Student: The target is a DUF3219 domain-containing protein from Bacillaceae.

Target sequence: MKQNLFINDFKIEAEQIMHQFVEKDGRKVNKLTIDFIVSHEDYHDVTTLLYKNNFDVKVPDSNLSFQAKISNYATSITNLYEENSKGTFHLELQEM

Starting nanobody: EVQLVESGGGLVQAGGSLRLSCAASGRTISTLSMGWFRQAPGKERTFVARIGAIRGSTYYADSVKGRFTISRDNAKNTVYLQMNSLKPEDTAIYYCAATGSITGSGEPDYWGQGTQVTVSS

The predicted pose of the binder on its target:
């Protein structure tokens, strides 16, 4: 089931969102693992957004809202010059 | 929510120019990918032009490349479509459209009411 999340007011249509709690400095914080698809036209906007150091993250369907940083990400976009090419982003966000 | 209001349509001779405006309210266009679509009589709505939210990269349908230019003015919260060298085939209702999404299908979340452009021979 696809879900929407918002990163700095930009909507991400995710293929999968996994939410968990992790321990940081003696407190429980949110962690999201997100997979989403990006076209070659939108790829550079996505990477520009994700270059920031921290993010306002909202997942309305789960009633989540928190400030986060990227703890990990990976991409499989291999040919930015082909029309209709698409790739995946694997993004991990952890609450600050 | 976001509302989009087009203006600037009208009747023009082939070879002429028009500039369409799309005023947005409810949300700043710096967080939206904005675009123009058109629908000719009896046809499906088709893509014309798009400007990206973050980098402002522009994309055009092949049928309008070199003749149409999309631009935006963040201070006025307005997107423009400059249409030059107009042809009768450009006759259509022109719709402003927007999405906050930077991923997925590219289907717009918001639509304007449309403005008629008629190009006479």
């Amino acid at each position: 089931m696809k879900q929407n999340l918002f990163i700095n007011d930009f909507k991400i249509e995710a293929e999968q969102i996994m939410h968990q709690f992790v321990e940081k400095d003696g407190r429980k914080v949110n962690k999201l693992t997100i997979d989403f698809i990006v076209s070659h036209e939108d790829y550079h906007d996505v990477t520009t957004l994700l270059y920031k150091n921290n993010f306002d993250v909202k997942v309305p369907d789960s009633n989540l809202s928190f400030q986060a940083k990227i703890s990990n990400y990976a991409t499989s976009i291999t040919n930015l010059y082909e029309e209709n090419s698409k790739g995946t982003f694997h993004l991990e966000l952890q609450e600050m | 929510e976001v509302q989009l209001v087009e203006s600037g349509g009208g009747l023009v001779q082939a070879g002429g120019s028009l500039r369409l405006s799309c005023a947005a309210s409810g949300r700043t266009i710096s967080t939206l990918s904005m675009g123009w679509f058109r629908q000719a009589p009896g046809k499906e709505r088709t893509f014309v032009a798009r400007i990206g939210a973050i980098r402002g990269s522009t994309y055009y349908a092949d049928s309008v490349k070199g003749r149409f230019t999309i631009s935006r003015d963040n201070a006025k919260n307005t997107v423009y479509l400059q249409m030059n060298s107009l042809k009768p085939e450009d006759t259509a209702i022109y719709y402003c459209a927007a999405t906050g999404s930077i991923t997925g299908s590219g289907e717009p979340d918001y639509w304007g009411q449309g403005t008629q452009v008629t190009v006479s021979s």

The structures and binding outcomes we discuss are all computed, and none is a measurement.

Numbering sequentially along each chain, the binder's Ile54, in CDR2, packs against target Phe10, Asp45, Thr48 and Leu49. Give me a call on Ile54His: keep, cut, or indifferent?

Tutor: Cut; predicted binding worsens, and the variant has no reliable docked position. A polar ring probably suits this partly hydrophobic patch less well than isoleucine.

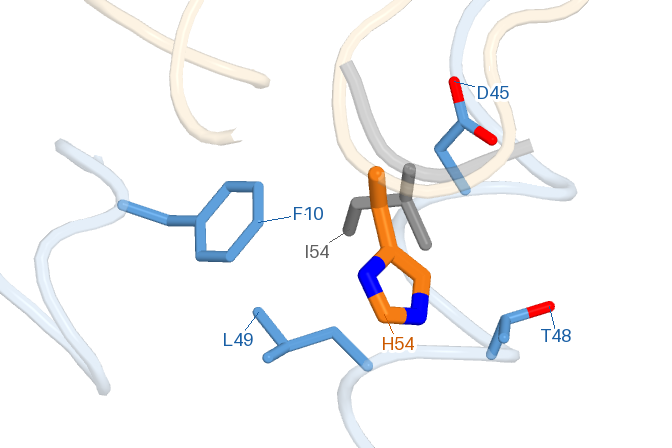
Ile54His beside target Phe10, Asp45, Thr48 and Leu49, with the old side chain gray, the new one orange and target residues blue, as in every close-up. Throughout, dashed lines are the polar contacts of just the one model drawn; the discussion ignores those that don't recur across predictions.

Student: Ser101, in CDR3, rests against target Lys11. After Ser101Asp, does the binder hold the target more or less avidly?

Tutor: More avidly, the model suggests, so this becomes the incumbent, our best design so far. Asp101 lies near target Glu13, a like charge, which hardly explains a gain. The benefit may be indirect, since binder Thr103 adds a backbone-to-backbone hydrogen bond with target Ser39.

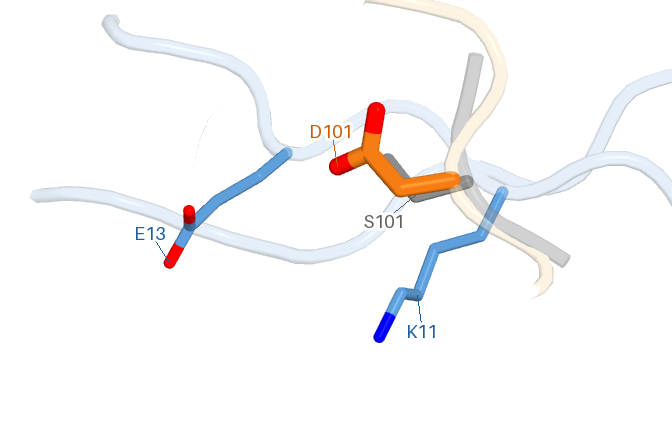
Ser101Asp with target Lys11 and Glu13.

Student: Gly104, in CDR3, grazes target Ser39 and Asp42. Following Gly104Pro, how does the binder compare with the incumbent?

Tutor: It is predicted to bind worse. Proline only brushes target Asp42, while binder Thr103 loses its packing on target Ile12 and its backbone bond to Ser39. The loop may need a shape that glycine adopts more easily.

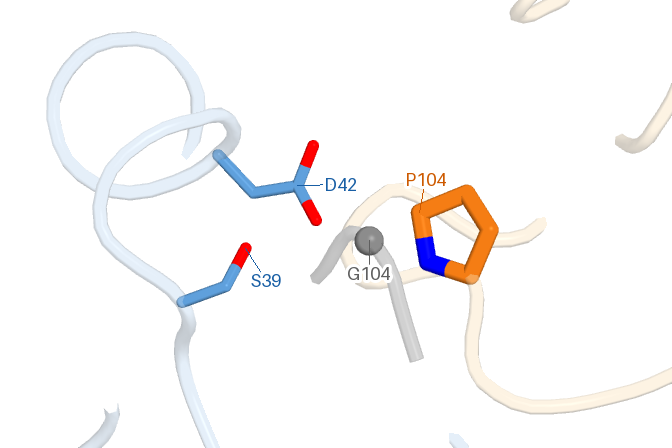
Gly104Pro with target Ser39 and Asp42.

Student: Arg50, in CDR2, forms a salt bridge with target Asp42. Is Arg50His worth it?

Tutor: Probably not; binding is predicted to fall sharply, and the placement becomes uncertain. Histidine is shorter and mostly uncharged, so it presumably cannot sustain the bridge.

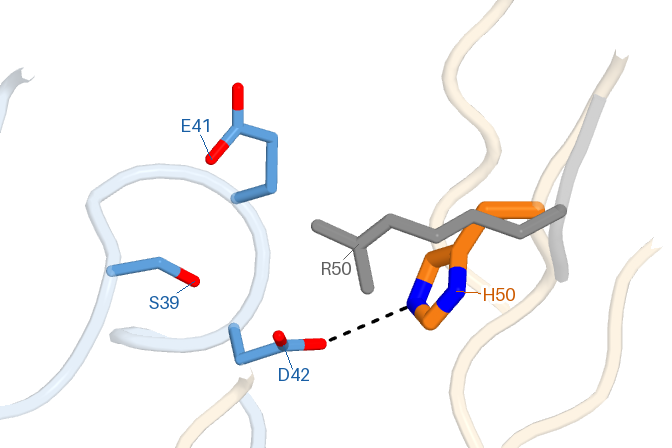
Arg50His with target Ser39, Glu41 and Asp42.

Student: Arg55, in CDR2, lies against target His44, Asp45 and Thr48, hydrogen bonding to Thr48 and, through its backbone, to Asp45. What's your call on Arg55Gln?

Tutor: Indifferent; predicted binding is about flat, so Arg55 stays. Glutamine retains both hydrogen bonds and the packing on target His44 and Asp45. A long polar side chain seems sufficient here, even without a charge.

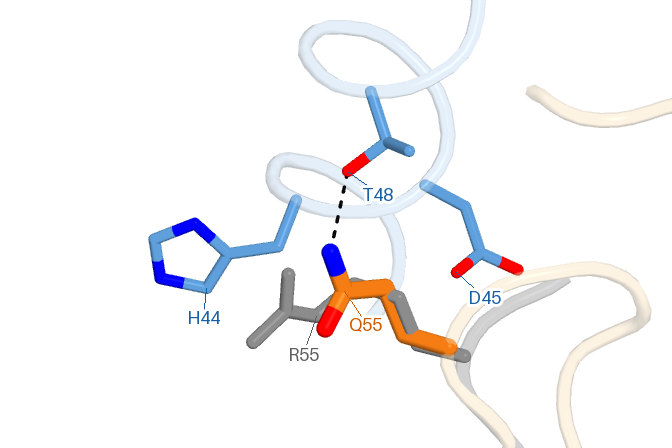
Arg55Gln with target His44, Asp45 and Thr48.

Student: Back to Arg50 and its bridge to target Asp42. After Arg50Gly, is binding more or less avid?

Tutor: Much less avid in the prediction, with no dependable arrangement of the complex. Both histidine and glycine give up a long, positive side chain, which suggests that reaching this acidic spot matters.

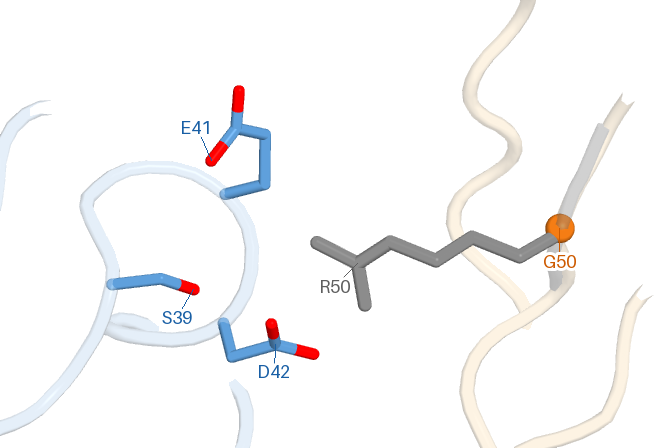
Arg50Gly, laid onto the earlier design's pose, with target Ser39, Glu41 and Asp42.

Student: Ala53, in CDR2, touches target Phe10, and its backbone hydrogen bonds to target Asp45. How does Ala53Tyr compare with the incumbent?

Tutor: It is expected to bind far worse, and the model cannot place it with confidence. My inference is that a large ring crowds a spot where the backbone must approach the target closely.

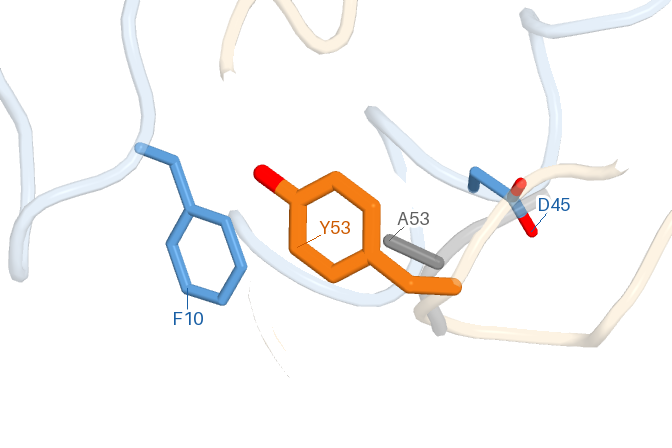
Ala53Tyr with target Phe10 and Asp45.

Student: Our Asp101 sits near the negative charge of target Glu13. I'm thinking about Asp101Asn. Worth it?

Tutor: Not for binding; little change is expected, and we keep Asp101. Asparagine removes the like-charge pairing and packs on target Lys11. Since the two do about equally well, negative charge is unlikely to be what favored aspartate over serine.

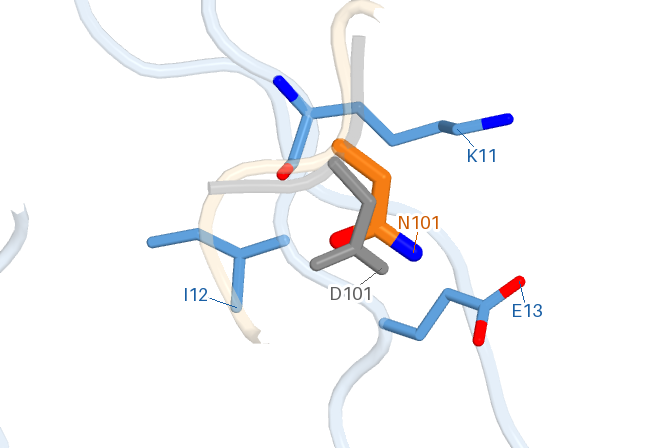
Asp101Asn with target Lys11, Ile12 and Glu13.

Student: Ile54 still contacts target Phe10, Asp45, Thr48 and Leu49, with a backbone hydrogen bond to Asp45. Keep, cut, or indifferent on Ile54Phe?

Tutor: Cut; computed binding drops steeply, and no trustworthy pose emerges. Hydrophobicity alone appears insufficient. As with histidine, a flat ring may fit poorly where a branched aliphatic side chain sat.

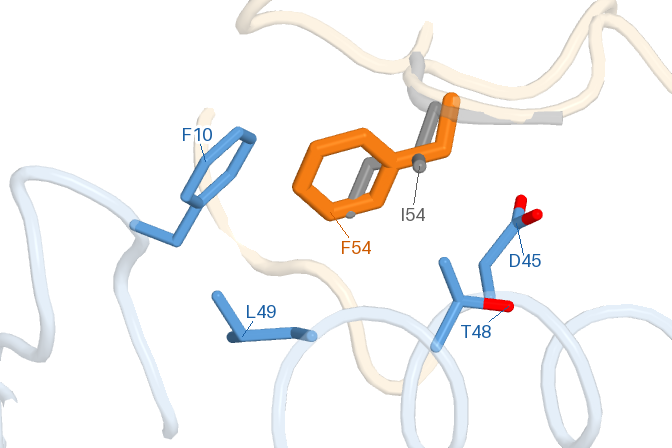
Ile54Phe with target Phe10, Asp45, Thr48 and Leu49.

Student: Thr103, in CDR3, nestles against target Ile12, Phe36 and Val38 and pairs its backbone with that of Ser39. Does Thr103Phe bind more or less avidly?

Tutor: Far less avidly, by the prediction, and its docking is uncertain. Those target side chains are hydrophobic, but phenylalanine is probably too large to fit among them while the backbones stay paired.

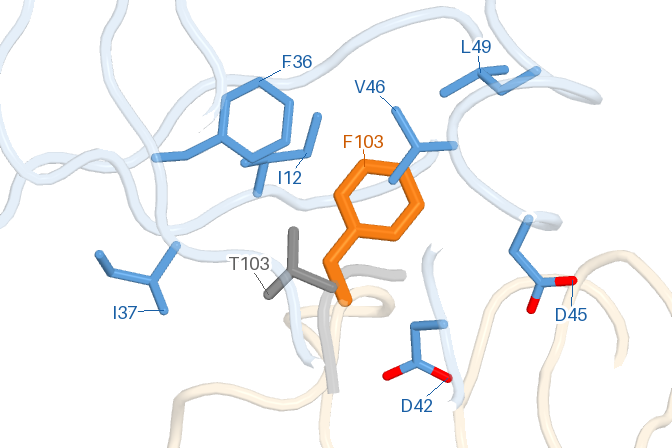
Thr103Phe with target Ile12, Phe36, Ile37, Asp42, Asp45, Val46 and Leu49.

Student: Gly100, in CDR3, makes a backbone-to-backbone hydrogen bond with target Lys11. Following Gly100Glu, where do we stand against the incumbent?

Tutor: The variant is predicted to bind far better and takes over. Glutamate packs along target Lys11 and forms a salt bridge with it, both plausible sources of the gain. Other contacts shift too. Binder Thr31 picks up target Asp9, and Asp101 packs on target Glu13 and bonds to its backbone. Meanwhile binder Arg27 loses its bond to target Asp9, and Ile102 loses target Asp45 and Val46.

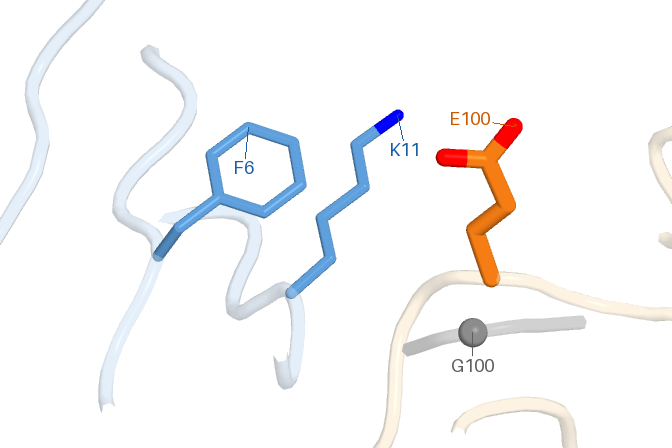
Gly100Glu with target Phe6 and Lys11.

Student: Thr103 now touches target Ile12, Phe36 and Val38, and hydrogen bonds with Ser39 and the backbone of Ile37. Would Thr103Leu be worth it?

Tutor: Probably not; a large fall in binding is predicted. Leucine still packs on target Ile12 and Phe36, but the Val38 contact and the hydrogen bonds disappear. Taken with phenylalanine, this suggests the site prefers a compact residue that can hydrogen bond.

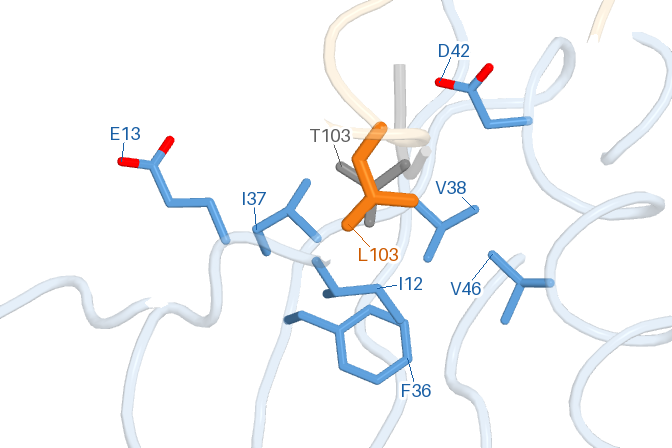
Thr103Leu with target Ile12, Glu13, Phe36, Ile37, Val38, Asp42 and Val46.

Student: Thr31, in CDR1, leans on target Asp9 and Phe10. Give me a call on Thr31Glu.

Tutor: Cut; modelled binding is much weaker. Glutamate scarcely reaches target Phe10, and binder Ala53 loses its contact with that ring too. A carboxylate is likely unwelcome between an aspartate and a hydrophobic ring.

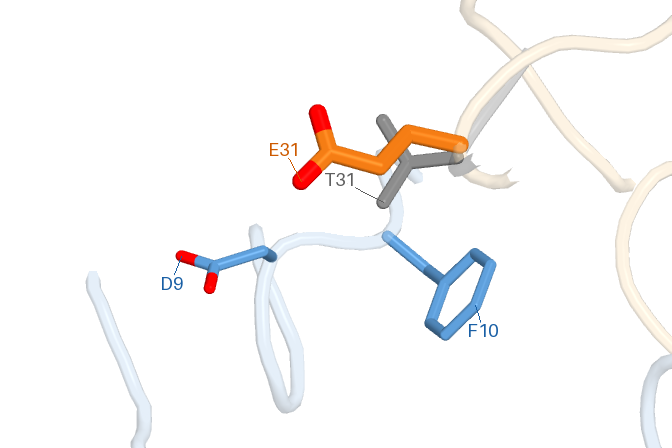
Thr31Glu with target Asp9 and Phe10.

Student: Gly104 still just skims target Ser39 and Asp42. After Gly104Ser, more avid or less?

Tutor: Less avid, the model indicates. Serine makes only glancing contact with target Asp42, and binder Asp101 gains packing on target Ile12, so the contacts don't explain the decline. With proline also disfavored, glycine's backbone freedom may be what counts.

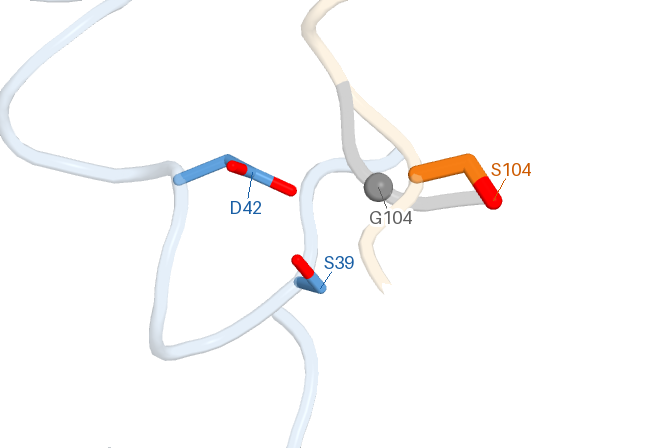
Gly104Ser with target Ser39 and Asp42.

Student: Gly52, in CDR2, has only slight contact with target Asp45. How does Gly52Leu compare with the incumbent?

Tutor: It is predicted to bind better and becomes the new incumbent. Leucine packs against target Asp42 and Asp45, probably filling space that glycine left empty. Binder Arg55 regains a hydrogen bond to target Thr48, and Ile102 recovers target Val46. However, binder Ala53 leaves target Phe10, and Glu100 loses its salt bridge while still packing on target Lys11, so that bridge may be dispensable.

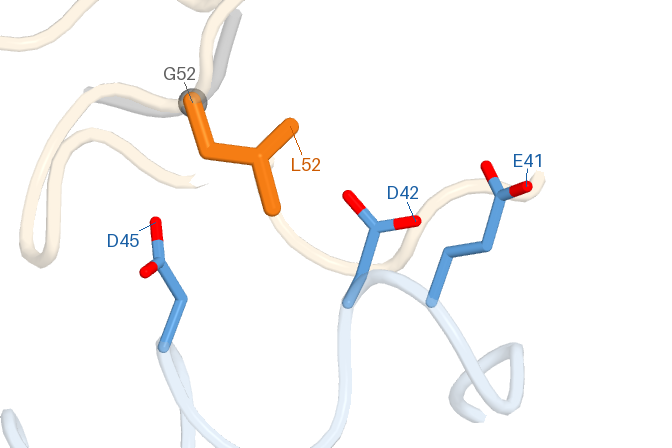
Gly52Leu with target Glu41, Asp42 and Asp45.

Student: Tyr59, in CDR2, lies against target Glu41 and hydrogen bonds to its backbone. Is Tyr59Asn worth it?

Tutor: Not for binding; the prediction hardly moves, so Tyr59 remains. Asparagine still touches target Glu41 but lacks the hydrogen bond, and binder Arg50 loses a salt bridge it had formed with Glu41. Those interactions seem to contribute little.

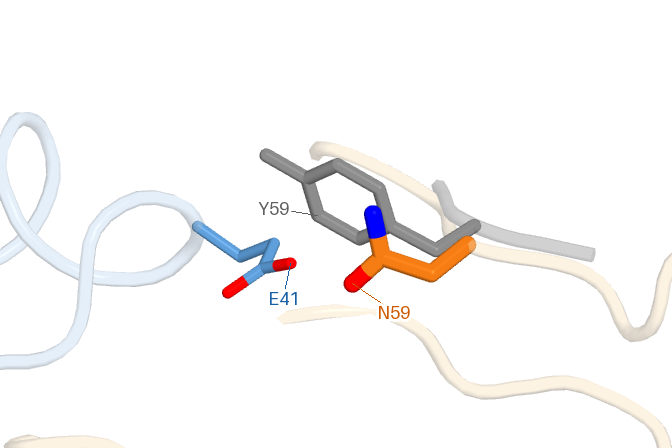
Tyr59Asn with target Glu41.

Student: Ile54 now packs on target Phe10, Asp45 and Thr48, with its backbone bonded to Asp45. Keep, cut, or indifferent on Ile54Ala?

Tutor: Cut; predicted binding worsens greatly. Alanine retains the packing and backbone bond with target Asp45 but reaches neither Phe10 nor Thr48. Binder Ala53 and Arg55 also lose their bonds to target Asp45 and Thr48, respectively. Restoring Ala53's contact with target Phe10 and Glu100's salt bridge does not compensate. Alanine seems too small, just as the rings seemed the wrong shape.

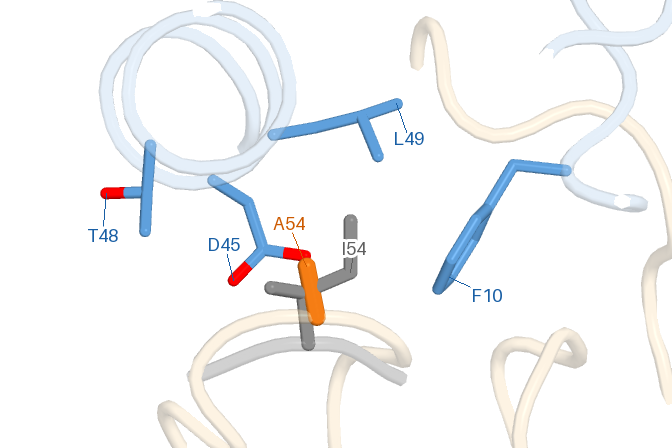
Ile54Ala with target Phe10, Asp45, Thr48 and Leu49.

Student: Gly56, in CDR2, sits at the fringe of target Asp45. After Gly56Glu, does the binder bind more or less avidly?

Tutor: Apparently neither; computed binding looks unchanged, and Gly56 stays. Glutamate also makes almost no contact with target Asp45, so its charge is probably too peripheral to matter.

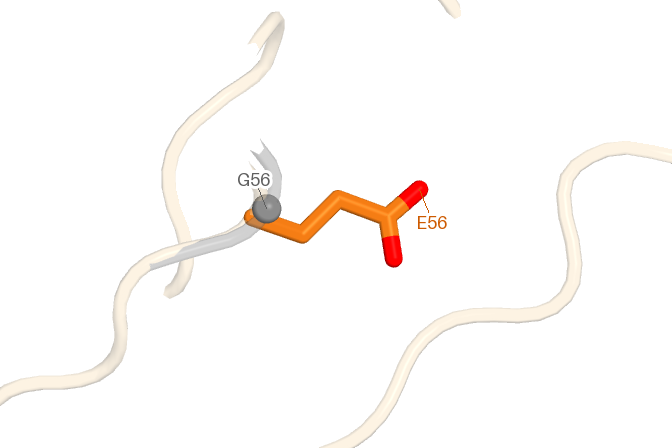
Gly56Glu, with no target residue close enough to be drawn.

Student: Which design comes out best overall?

Tutor: The one carrying Gly52Leu + Gly100Glu + Ser101Asp. It is predicted to bind far better than the starting nanobody, and its interface is modelled with confidence.

Final sequence: EVQLVESGGGLVQAGGSLRLSCAASGRTISTLSMGWFRQAPGKERTFVARILAIRGSTYYADSVKGRFTISRDNAKNTVYLQMNSLKPEDTAIYYCAATEDITGSGEPDYWGQGTQVTVSS

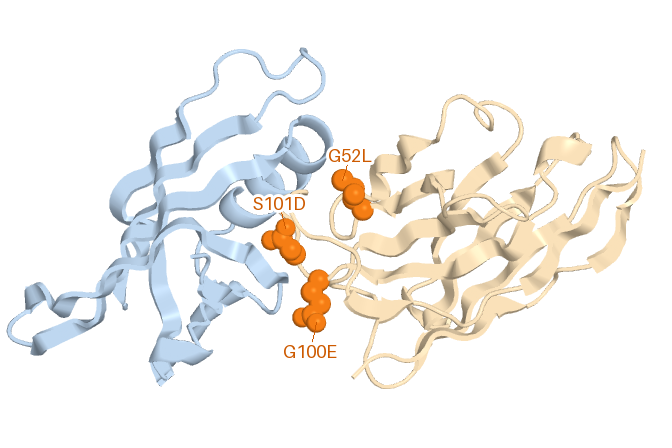
The whole final complex, with the target pale blue, the binder pale orange and side chains that differ from the start as orange spheres.

Student: So what does this target want from a binder?

Tutor: The predictions favor a close fit by CDR2 and CDR3. Against the target's acidic helix, they favor a long, positive Arg50 reaching Asp42, and Leu52 filling the space by Asp42 and Asp45. Binder position 53 does best small, while 54 calls for a branched aliphatic side chain spanning target Phe10, Asp45 and Thr48.

Along the target's strands, they favor Glu100 against Lys11, aspartate or asparagine at binder position 101, and a compact, hydrogen-bonding Thr103 followed by a flexible Gly104. Binder Ile102 packs on target Phe10, Ile12 and Val46, though no variant tests its importance. Binder positions 55, 56 and 59 each tolerate the polar replacement tried.

The changes to avoid in the binder, on these predictions, are rings at 53 or 54, shrinking Ile54, larger hydrophobic residues at 103, replacing Arg50 or Gly104, and putting a negative charge at 31 beside target Asp9 and Phe10.